A nanobody for a DinB family protein

A lysine on a helix, flanked by an aspartate and small nonpolar side chains, marks the site where this nanobody is modelled on its target, a DinB family protein from Acidobacteriota. All structures and outcomes here are computed: plausible, but never measured.

Target sequence: MKHRVMTLAAISLVAVASGLSAHEPSVASQAGLRGEILAEIDAVEKKLLALAGAVPPEKFGWRPGEGVRSVSEVYMHVAGGNYMIPTFIGIKPPEGIDRGMEKSVTEKGKVVAALKQSFDHLRKAVRDTPDADWDSKVKLFGRIDSSKRGVFLLLLNHAHEHLGQSIAYARSNGVAPPWSEGPEPPKPAAKPGS

Starting nanobody: QVQLVESGGGLVQAGGSLRLSCAASGSISGVIFMGWYRQAPGKQRELVAAIINEGDLYYADSVKGRFTLSRDNAKNTVYLQMNSLKPEDTAVYYCNVLKVTDYWGQGTQVTVSS

Predicted complex (target, then binder):
């Protein structure tokens, strides 16, 4: 359970004083947390979509080695998480979504579309979960004690870990993340053995 | 910020055509994603067509071959040409642009009578 007294921070463990909360978050605090989580979801989605959009279509099948996910599989894996993990908090994916899509959807347009729509699904799940339910207990993956809040944090972390993976994939294929470029793009110099 | 205004919806007989326009109040150059969603009564909103990063196209299987997405950067406008319309295409159509954040239009109704 979640509503724990924080033993943090204050060097002296005297009463929580100015600057520290002595209580678990109220309903109003959960509303603030919802806004922060939605902002982080928007930020990671924007980066994933910008990066996927910058990768050439012919590179979507590239993988760094056998047994490792390809470019398309990593993006579809993020989408799959956004659709399937909310089922543990009672939220069904849209009609037509299934686990096989990670391997079967490889075309750039479809991958980007699926990724974007999966984040729409995640945002809706966050917006529609009542504040009173955020600490409700769930059995994540059938065995891990968690909460609805914990599921949302997992999904945010999941998207970020695969963003890191996707950045490395893009750079391995000569694609810099769009947000890492300054106002002047790099010169398209000599063809790279093109 | 970018404001989006859709136009071109209406009532049309099955087999007919409509052209939806989405005029943006600011530049649509450098956008990550722009396109059209639709939402039929009682259904979830679905992505119909999109331009990804200036050139890569997506069409939902249900509209592929019938709908054509295009853009005019000078007019900051995105178009959806809808041909061979079916009653199943009846929905509110929403323009969506992702640049700094997602921008959405208010929607335009398309009704296809049988």
């Amino acid at each position: 359970m979640k509503h724990r007294v924080m033993t943090l921070a204050a060097i002296s463990l005297v009463a929580v004083a100015s600057g520290l909360s002595a209580h678990e978050p109220s309903v109003a605090s959960q509303a603030g947390l919802r806004g922060e989580i939605l902002a982080e979801i928007d930020a990671v989605e924007k980066k994933l979509l910008a990066l996927a959009g910058a990768v050439p279509p012919e590179k979507f099948g590239w993988r760094p080695g056998e047994g490792v996910r390809s470019v398309s599989e990593v993006y579809m894996h993020v989408a799959g998480g956004n659709y399937m993990i909310p089922t543990f908090i009672g939220i069904k994916p849209p009609e037509g979504i299934d686990r096989g899509m990670e391997k079967s959807v490889t075309e750039k347009g479809k991958v980007v579309a699926a990724l974007k729509q999966s984040f729409d699904h995640l945002r809706k799940a966050v917006r529609d979960t009542p504040d009173a339910d955020w600490d409700s207990k769930v059995k994540l993956f059938g065995r891990i004690d968690s909460s609805k809040r914990g599921v949302f944090l997992l999904l945010l972390n999941h998207a970020h870990e695969h963003l890191g993976q996707s950045i490395a994939y893009a750079r391995s294929n000569g694609v810099a993340p769009p947000w890492s470029e300054g106002p002047e793009p790099p010169k398209p110099a000599a063809k790279p053995g093109s | 910020q970018v404001q989006l205004v859709e136009s071109g919806g209406g009532l049309v007989q099955a087999g007919g055509s409509l052209r939806l326009s989405c005029a943006a109040s600011g530049s649509i150059s450098g956008v990550i994603f722009m396109g059209w969603y639709r939402q039929a009564p009682g259904k979830q909103r679905e992505l119909v067509a999109a331009i990804i990063n200036e050139g890569d196209l997506y069409y939902a299987d249900s509209v592929k071959g019938r709908f054509t997405l295009s853009r005019d950067n000078a007019k900051n406008t995105v178009y959806l040409q809808m041909n061979s319309l079916k009653p199943e295409d009846t929905a509110v159509y929403y323009c969506n642009v992702l640049k700094v954040t997602d921008y959405w239009g208010q929607g335009t109704q398309v009704t296809v009578s049988s």

Numbering runs sequentially along each chain, without an antibody scheme. Every swap is in the nanobody, and each variant is compared with the working design, the best so far.

Q: F33 in CDR1 rests against target K116, and D102 in CDR3 forms a salt bridge with it while lying near E45. Could you tell me whether F to Y at position 33, with D to Q at position 102, improves predicted affinity?

A: No, it drops sharply, and the model cannot place the nanobody reliably. Losing the salt bridge may matter, but so may the added hydroxyl.

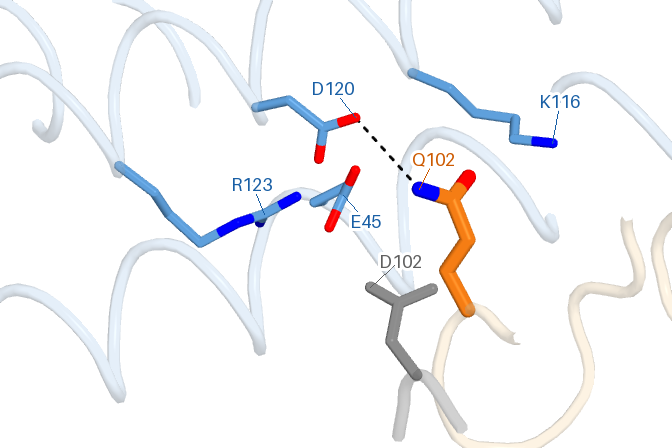
D to Q at position 102 near target E45, K116, D120 and R123, with the old side chain gray, the new one orange and target residues blue. In every panel, a dashed line is a polar contact in that particular model; the text goes by what most predictions agree on, which may be fewer bonds.

Q: I52 in CDR2 contacts target G109 and V112. How does I to L at position 52 alter modelled recognition?

A: It worsens greatly, leaving no dependable binding geometry. Leucine is the same size but branches differently, so shape probably matters here.

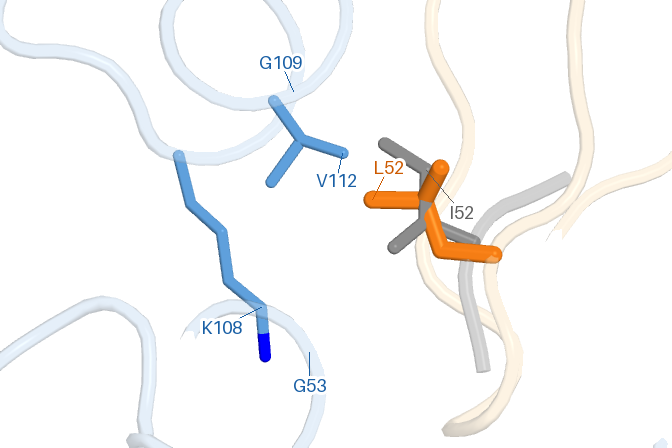
I to L at position 52, with target G53, K108, G109 and V112.

Q: I32 in CDR1 lies against target L49 and A50, while V100 in CDR3 grazes K46. With I to L at position 32 and V to R at position 100, would predicted binding suffer?

A: Yes, badly, and the placement becomes uncertain. Leucine may fit poorly, or arginine may repel K46.

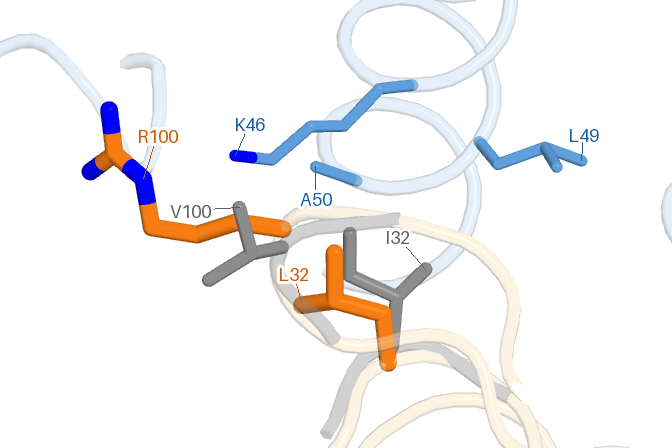
I to L at position 32 and V to R at position 100, overlaid on the earlier pose, with target K46, L49 and A50.

Q: N53 in CDR2 touches target G53 and hydrogen-bonds to its backbone. How would you rate N to E at position 53?

A: Very harmful in the prediction, with no trustworthy complex. Glutamate is longer, charged and unable to donate a hydrogen bond, probably a poor match for exposed backbone.

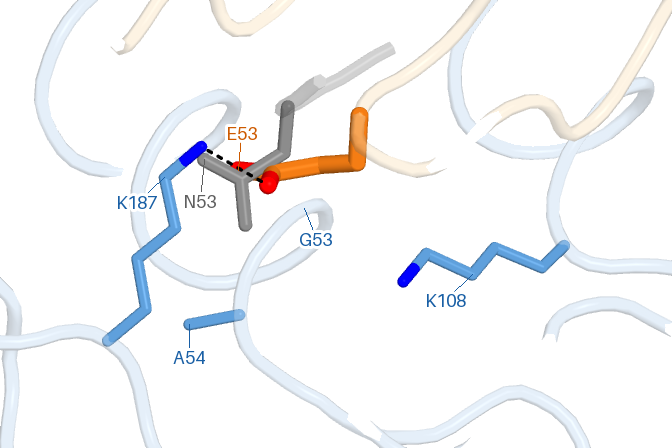
N to E at position 53, with target G53, A54, K108 and K187.

Q: Does I to W at position 32, the residue lying on target L49 and A50, raise predicted affinity?

A: No, it falls steeply, and no clear arrangement emerges. Tryptophan is probably too bulky against this helix.

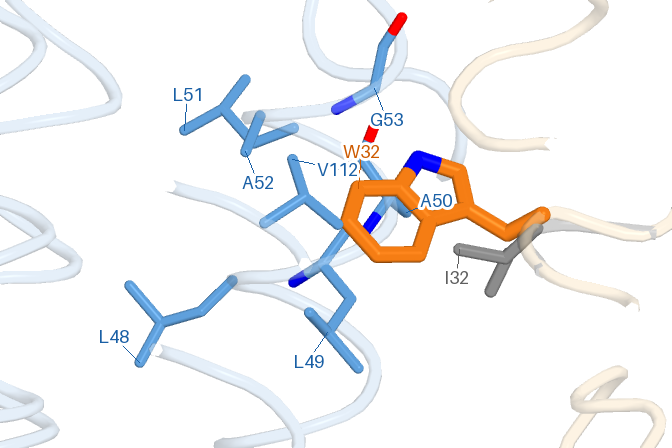
I to W at position 32, overlaid on the earlier pose, with target residues including L49, A50 and G53.

Q: T101 in CDR3 has no lasting target contact. What does T to S at position 101 do to modelled recognition?

A: It improves, and this becomes the working design. S101 only brushes target K46, but neighbouring D102 no longer sits close to target E45. A small loop adjustment may ease that repulsion.

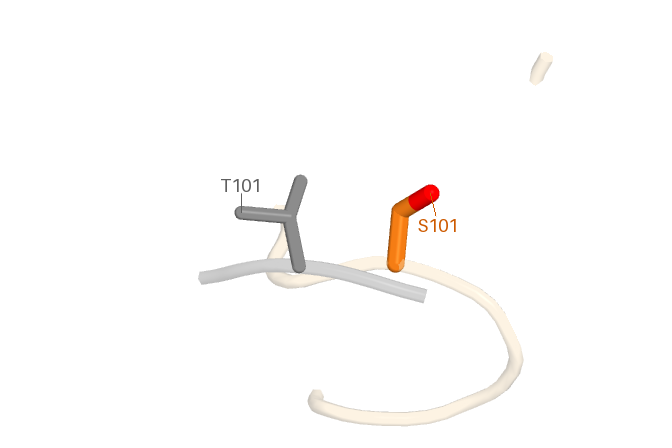
T to S at position 101, with no target residue close enough to draw.

Q: M34 in CDR1 makes no regular target contact, and the backbone of V100 now hydrogen-bonds to target K46. Would M to I at position 34, with V to D at position 100, hurt predicted binding?

A: Yes, it would. I34 stays off the target and D100 keeps the backbone bond, so the contacts do not explain the loss.

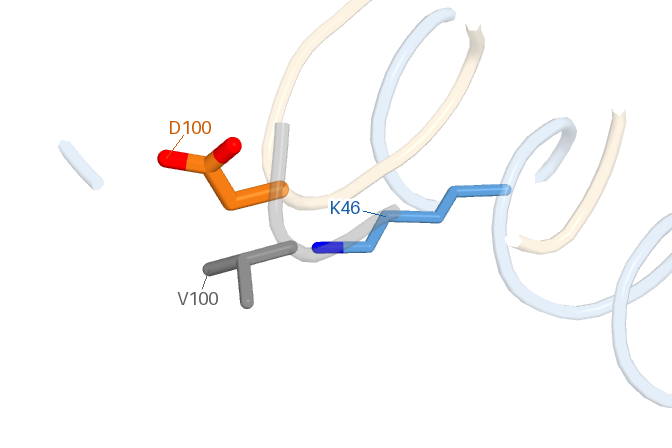
V to D at position 100, with target K46.

Q: G55 in CDR2 has no stable hold on the target. How does G to K at position 55 rate?

A: Harmful, by prediction. K55 finds no partner. Nanobody Y37 gains packing against target K116, but L47 loses its backbone bond to target Q117, and D102 approaches E45 again. The cost seems indirect.

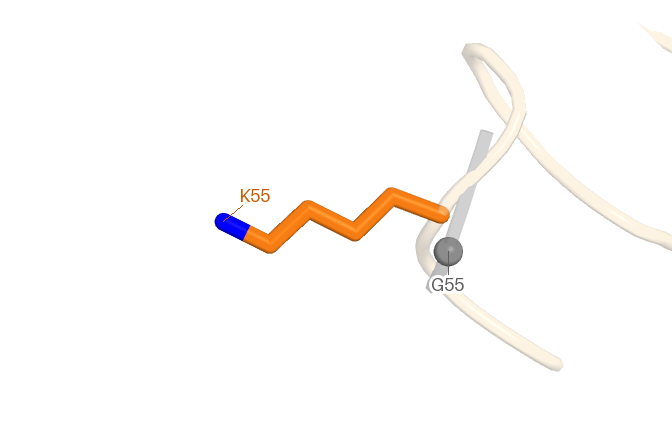
G to K at position 55, with no target residue close enough to draw.

Q: Neither M34 nor E54 in CDR2 consistently touches the target. Do M to I at position 34 and E to G at position 54 improve predicted affinity?

A: No, it drops. Neither new residue makes contact, and nanobody N53 loses its bond to target G53. Glycine may loosen the loop, though the swaps cannot be separated.

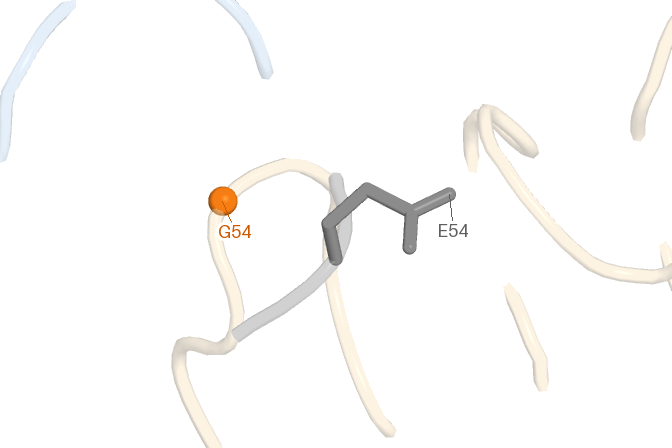
E to G at position 54, with no target residue close enough to draw.

Q: F33 leans on target K116, and V100 bonds to K46 through its backbone. How do F to L at position 33 and V to R at position 100 change modelled recognition?

A: It worsens greatly. L33 still meets K116, but R100 only skims K46 and the nanobody shifts. Its L47 and N96 lose bonds to target Q117 and K116, and L98 leaves target L49. Either the missing ring or the added positive charge could be responsible.

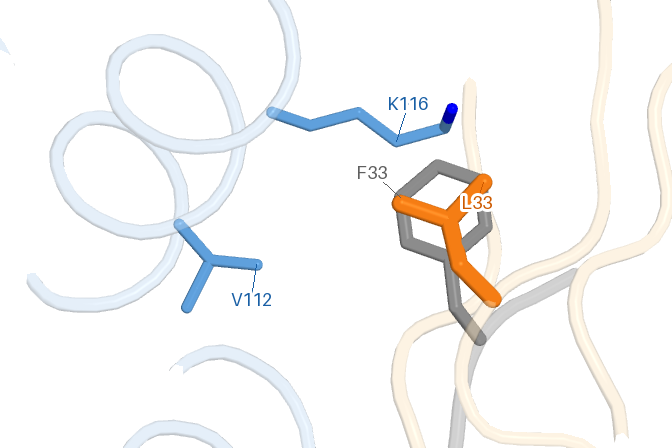
F to L at position 33, with target V112 and K116.

Q: L98 in CDR3 nestles against target L49. If L to E at position 98 were made, would predicted binding suffer?

A: Yes, severely, and the model finds no convincing fit. A carboxylate is probably unwelcome against this nonpolar spot.

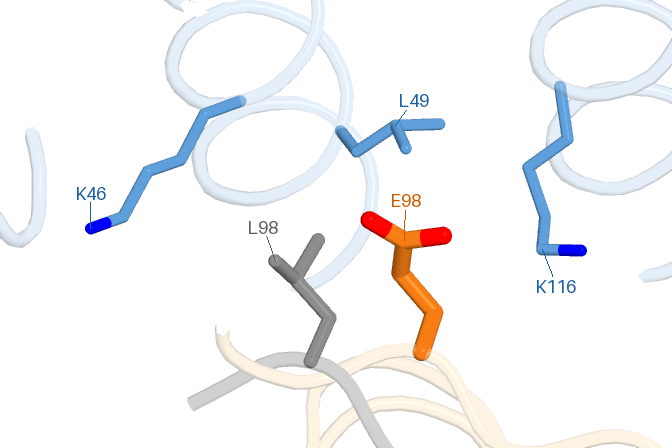
L to E at position 98, with target K46, L49 and K116.

Q: F33 contacts target K116, and D56 in CDR2 lies against K108 in a salt bridge. How would you rate F to T at position 33 with D to S at position 56?

A: Strongly harmful, the model predicts. T33 scarcely reaches target V112 and K116, and S56 scarcely reaches K108. The nanobody shifts, bringing Y37 onto K116 and D102 near E45. Both side chains are probably too slight to replace what is lost.

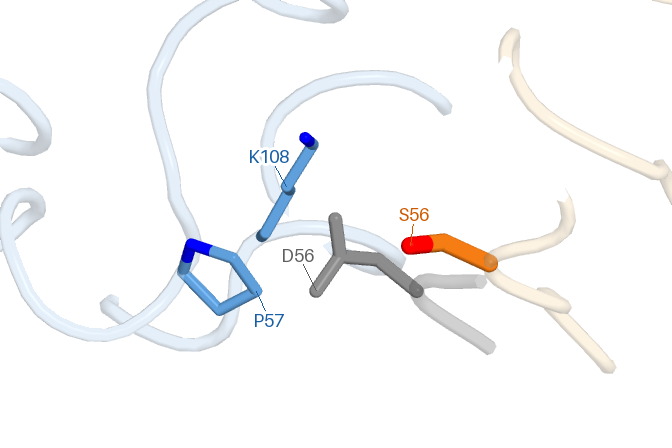
D to S at position 56, with target P57 and K108.

Q: N53 bonds to the backbone of target G53, and L98 sits on target L49. Do N to Y at position 53 and L to I at position 98 improve predicted affinity?

A: No, it drops sharply. Y53 spreads over target G53, A54 and P178 without the hydrogen bond, and I98 meets K116 instead of L49. The new packing apparently cannot replace the old interactions.

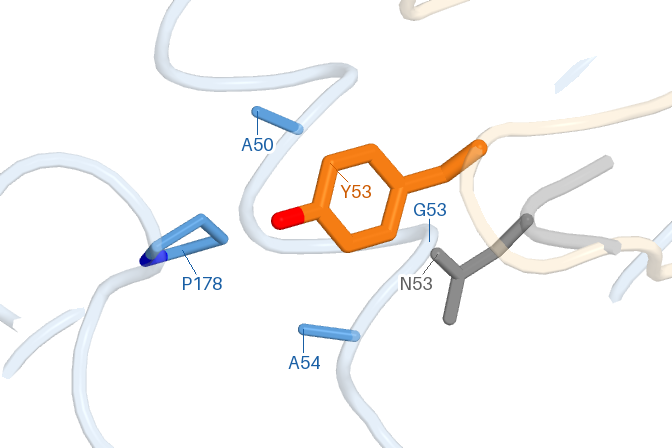
N to Y at position 53, with target A50, G53, A54 and P178.

Q: I32 now covers target K46, L49 and A50, while M34 remains out of steady contact. How do I to V at position 32 and M to I at position 34 alter modelled recognition?

A: It improves, and both swaps join the working design. V32 keeps the same partners, and I34 has none. Nanobody N53 moves its bond from target G53 to A50, L98 trades L49 for E45, Y37 gains packing on D120, and D56 loses packing on K108. Smaller valine may let the loops settle differently, but neither swap is tested alone.

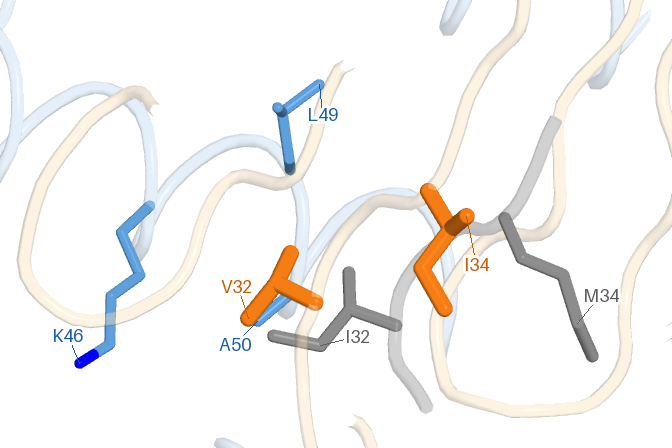
I to V at position 32 and M to I at position 34, with target K46, L49 and A50.

Q: V32 touches target K46, L49 and A50, and L98 touches E45 and K46. Would V to F at position 32, with L to M at position 98, weaken predicted binding?

A: Yes, greatly, leaving the placement unresolved. Crowding at position 32 would echo the tryptophan result, though methionine may contribute.

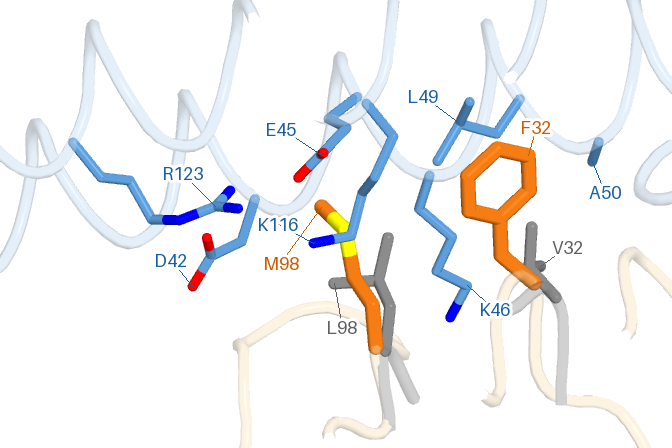
V to F at position 32 and L to M at position 98, overlaid on the earlier pose, with target residues including E45, K46, L49 and A50.

Q: G55 has no steady partner, and V100 now grazes target D42. How would you rate G to K at position 55 with V to D at position 100?

A: Beneficial, by prediction, and both are carried forward. K55 stays off the target and D100 just brushes K46. Elsewhere, F33 gains target L49, L98 gains D42, and D102 adds a salt bridge to R127. Both swaps appear in earlier variants that fare worse, so their value probably depends on each other or on the changes at positions 32 and 34.

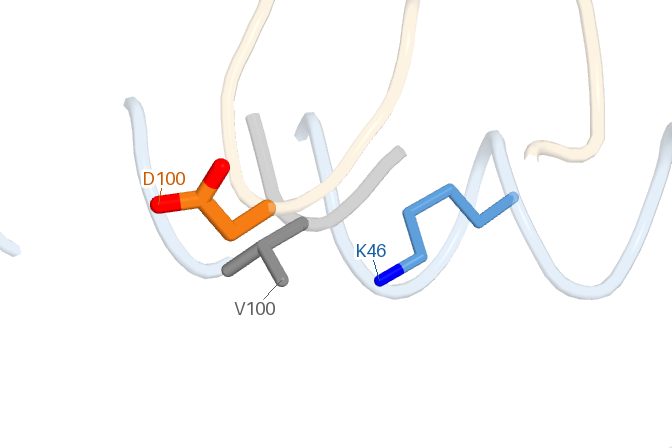
V to D at position 100, with target K46.

That variant is the best overall. It carries V32, I34, K55, D100 and S101, has a confidently modelled interface, and is predicted to bind far better than the start.

Final nanobody: QVQLVESGGGLVQAGGSLRLSCAASGSISGVVFIGWYRQAPGKQRELVAAIINEKDLYYADSVKGRFTLSRDNAKNTVYLQMNSLKPEDTAVYYCNVLKDSDYWGQGTQVTVSS

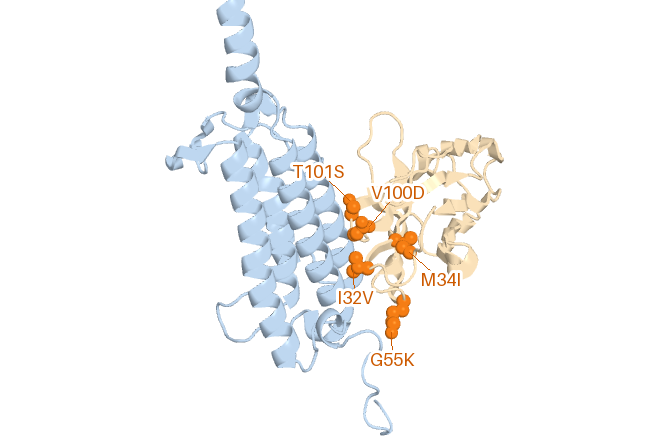
The final complex, with the target pale blue, the nanobody pale orange and side chains that differ from the start as orange spheres.

The predictions favor surrounding target K116 with an aromatic ring at nanobody position 33, hydrogen bonds from Y37 and N96, and an acid at 102 that also pairs with R123 and R127. They favor compact, beta-branched side chains at 32 and 52, against target L49, A50 and V112, a short hydrogen-bond donor at 53, and leucine at 98. Nanobody L47, Y58 and D61, never varied, complete the interface around target A113, Q117 and K110.

They disfavor bulk at 32, leucine at 52, and glutamate at 53 or 98. Replacing F33 or putting arginine at 100 also fares badly, though only paired swaps test these. The predicted gains come from modest trimming and changes at the edge of the interface, which are best judged in combination.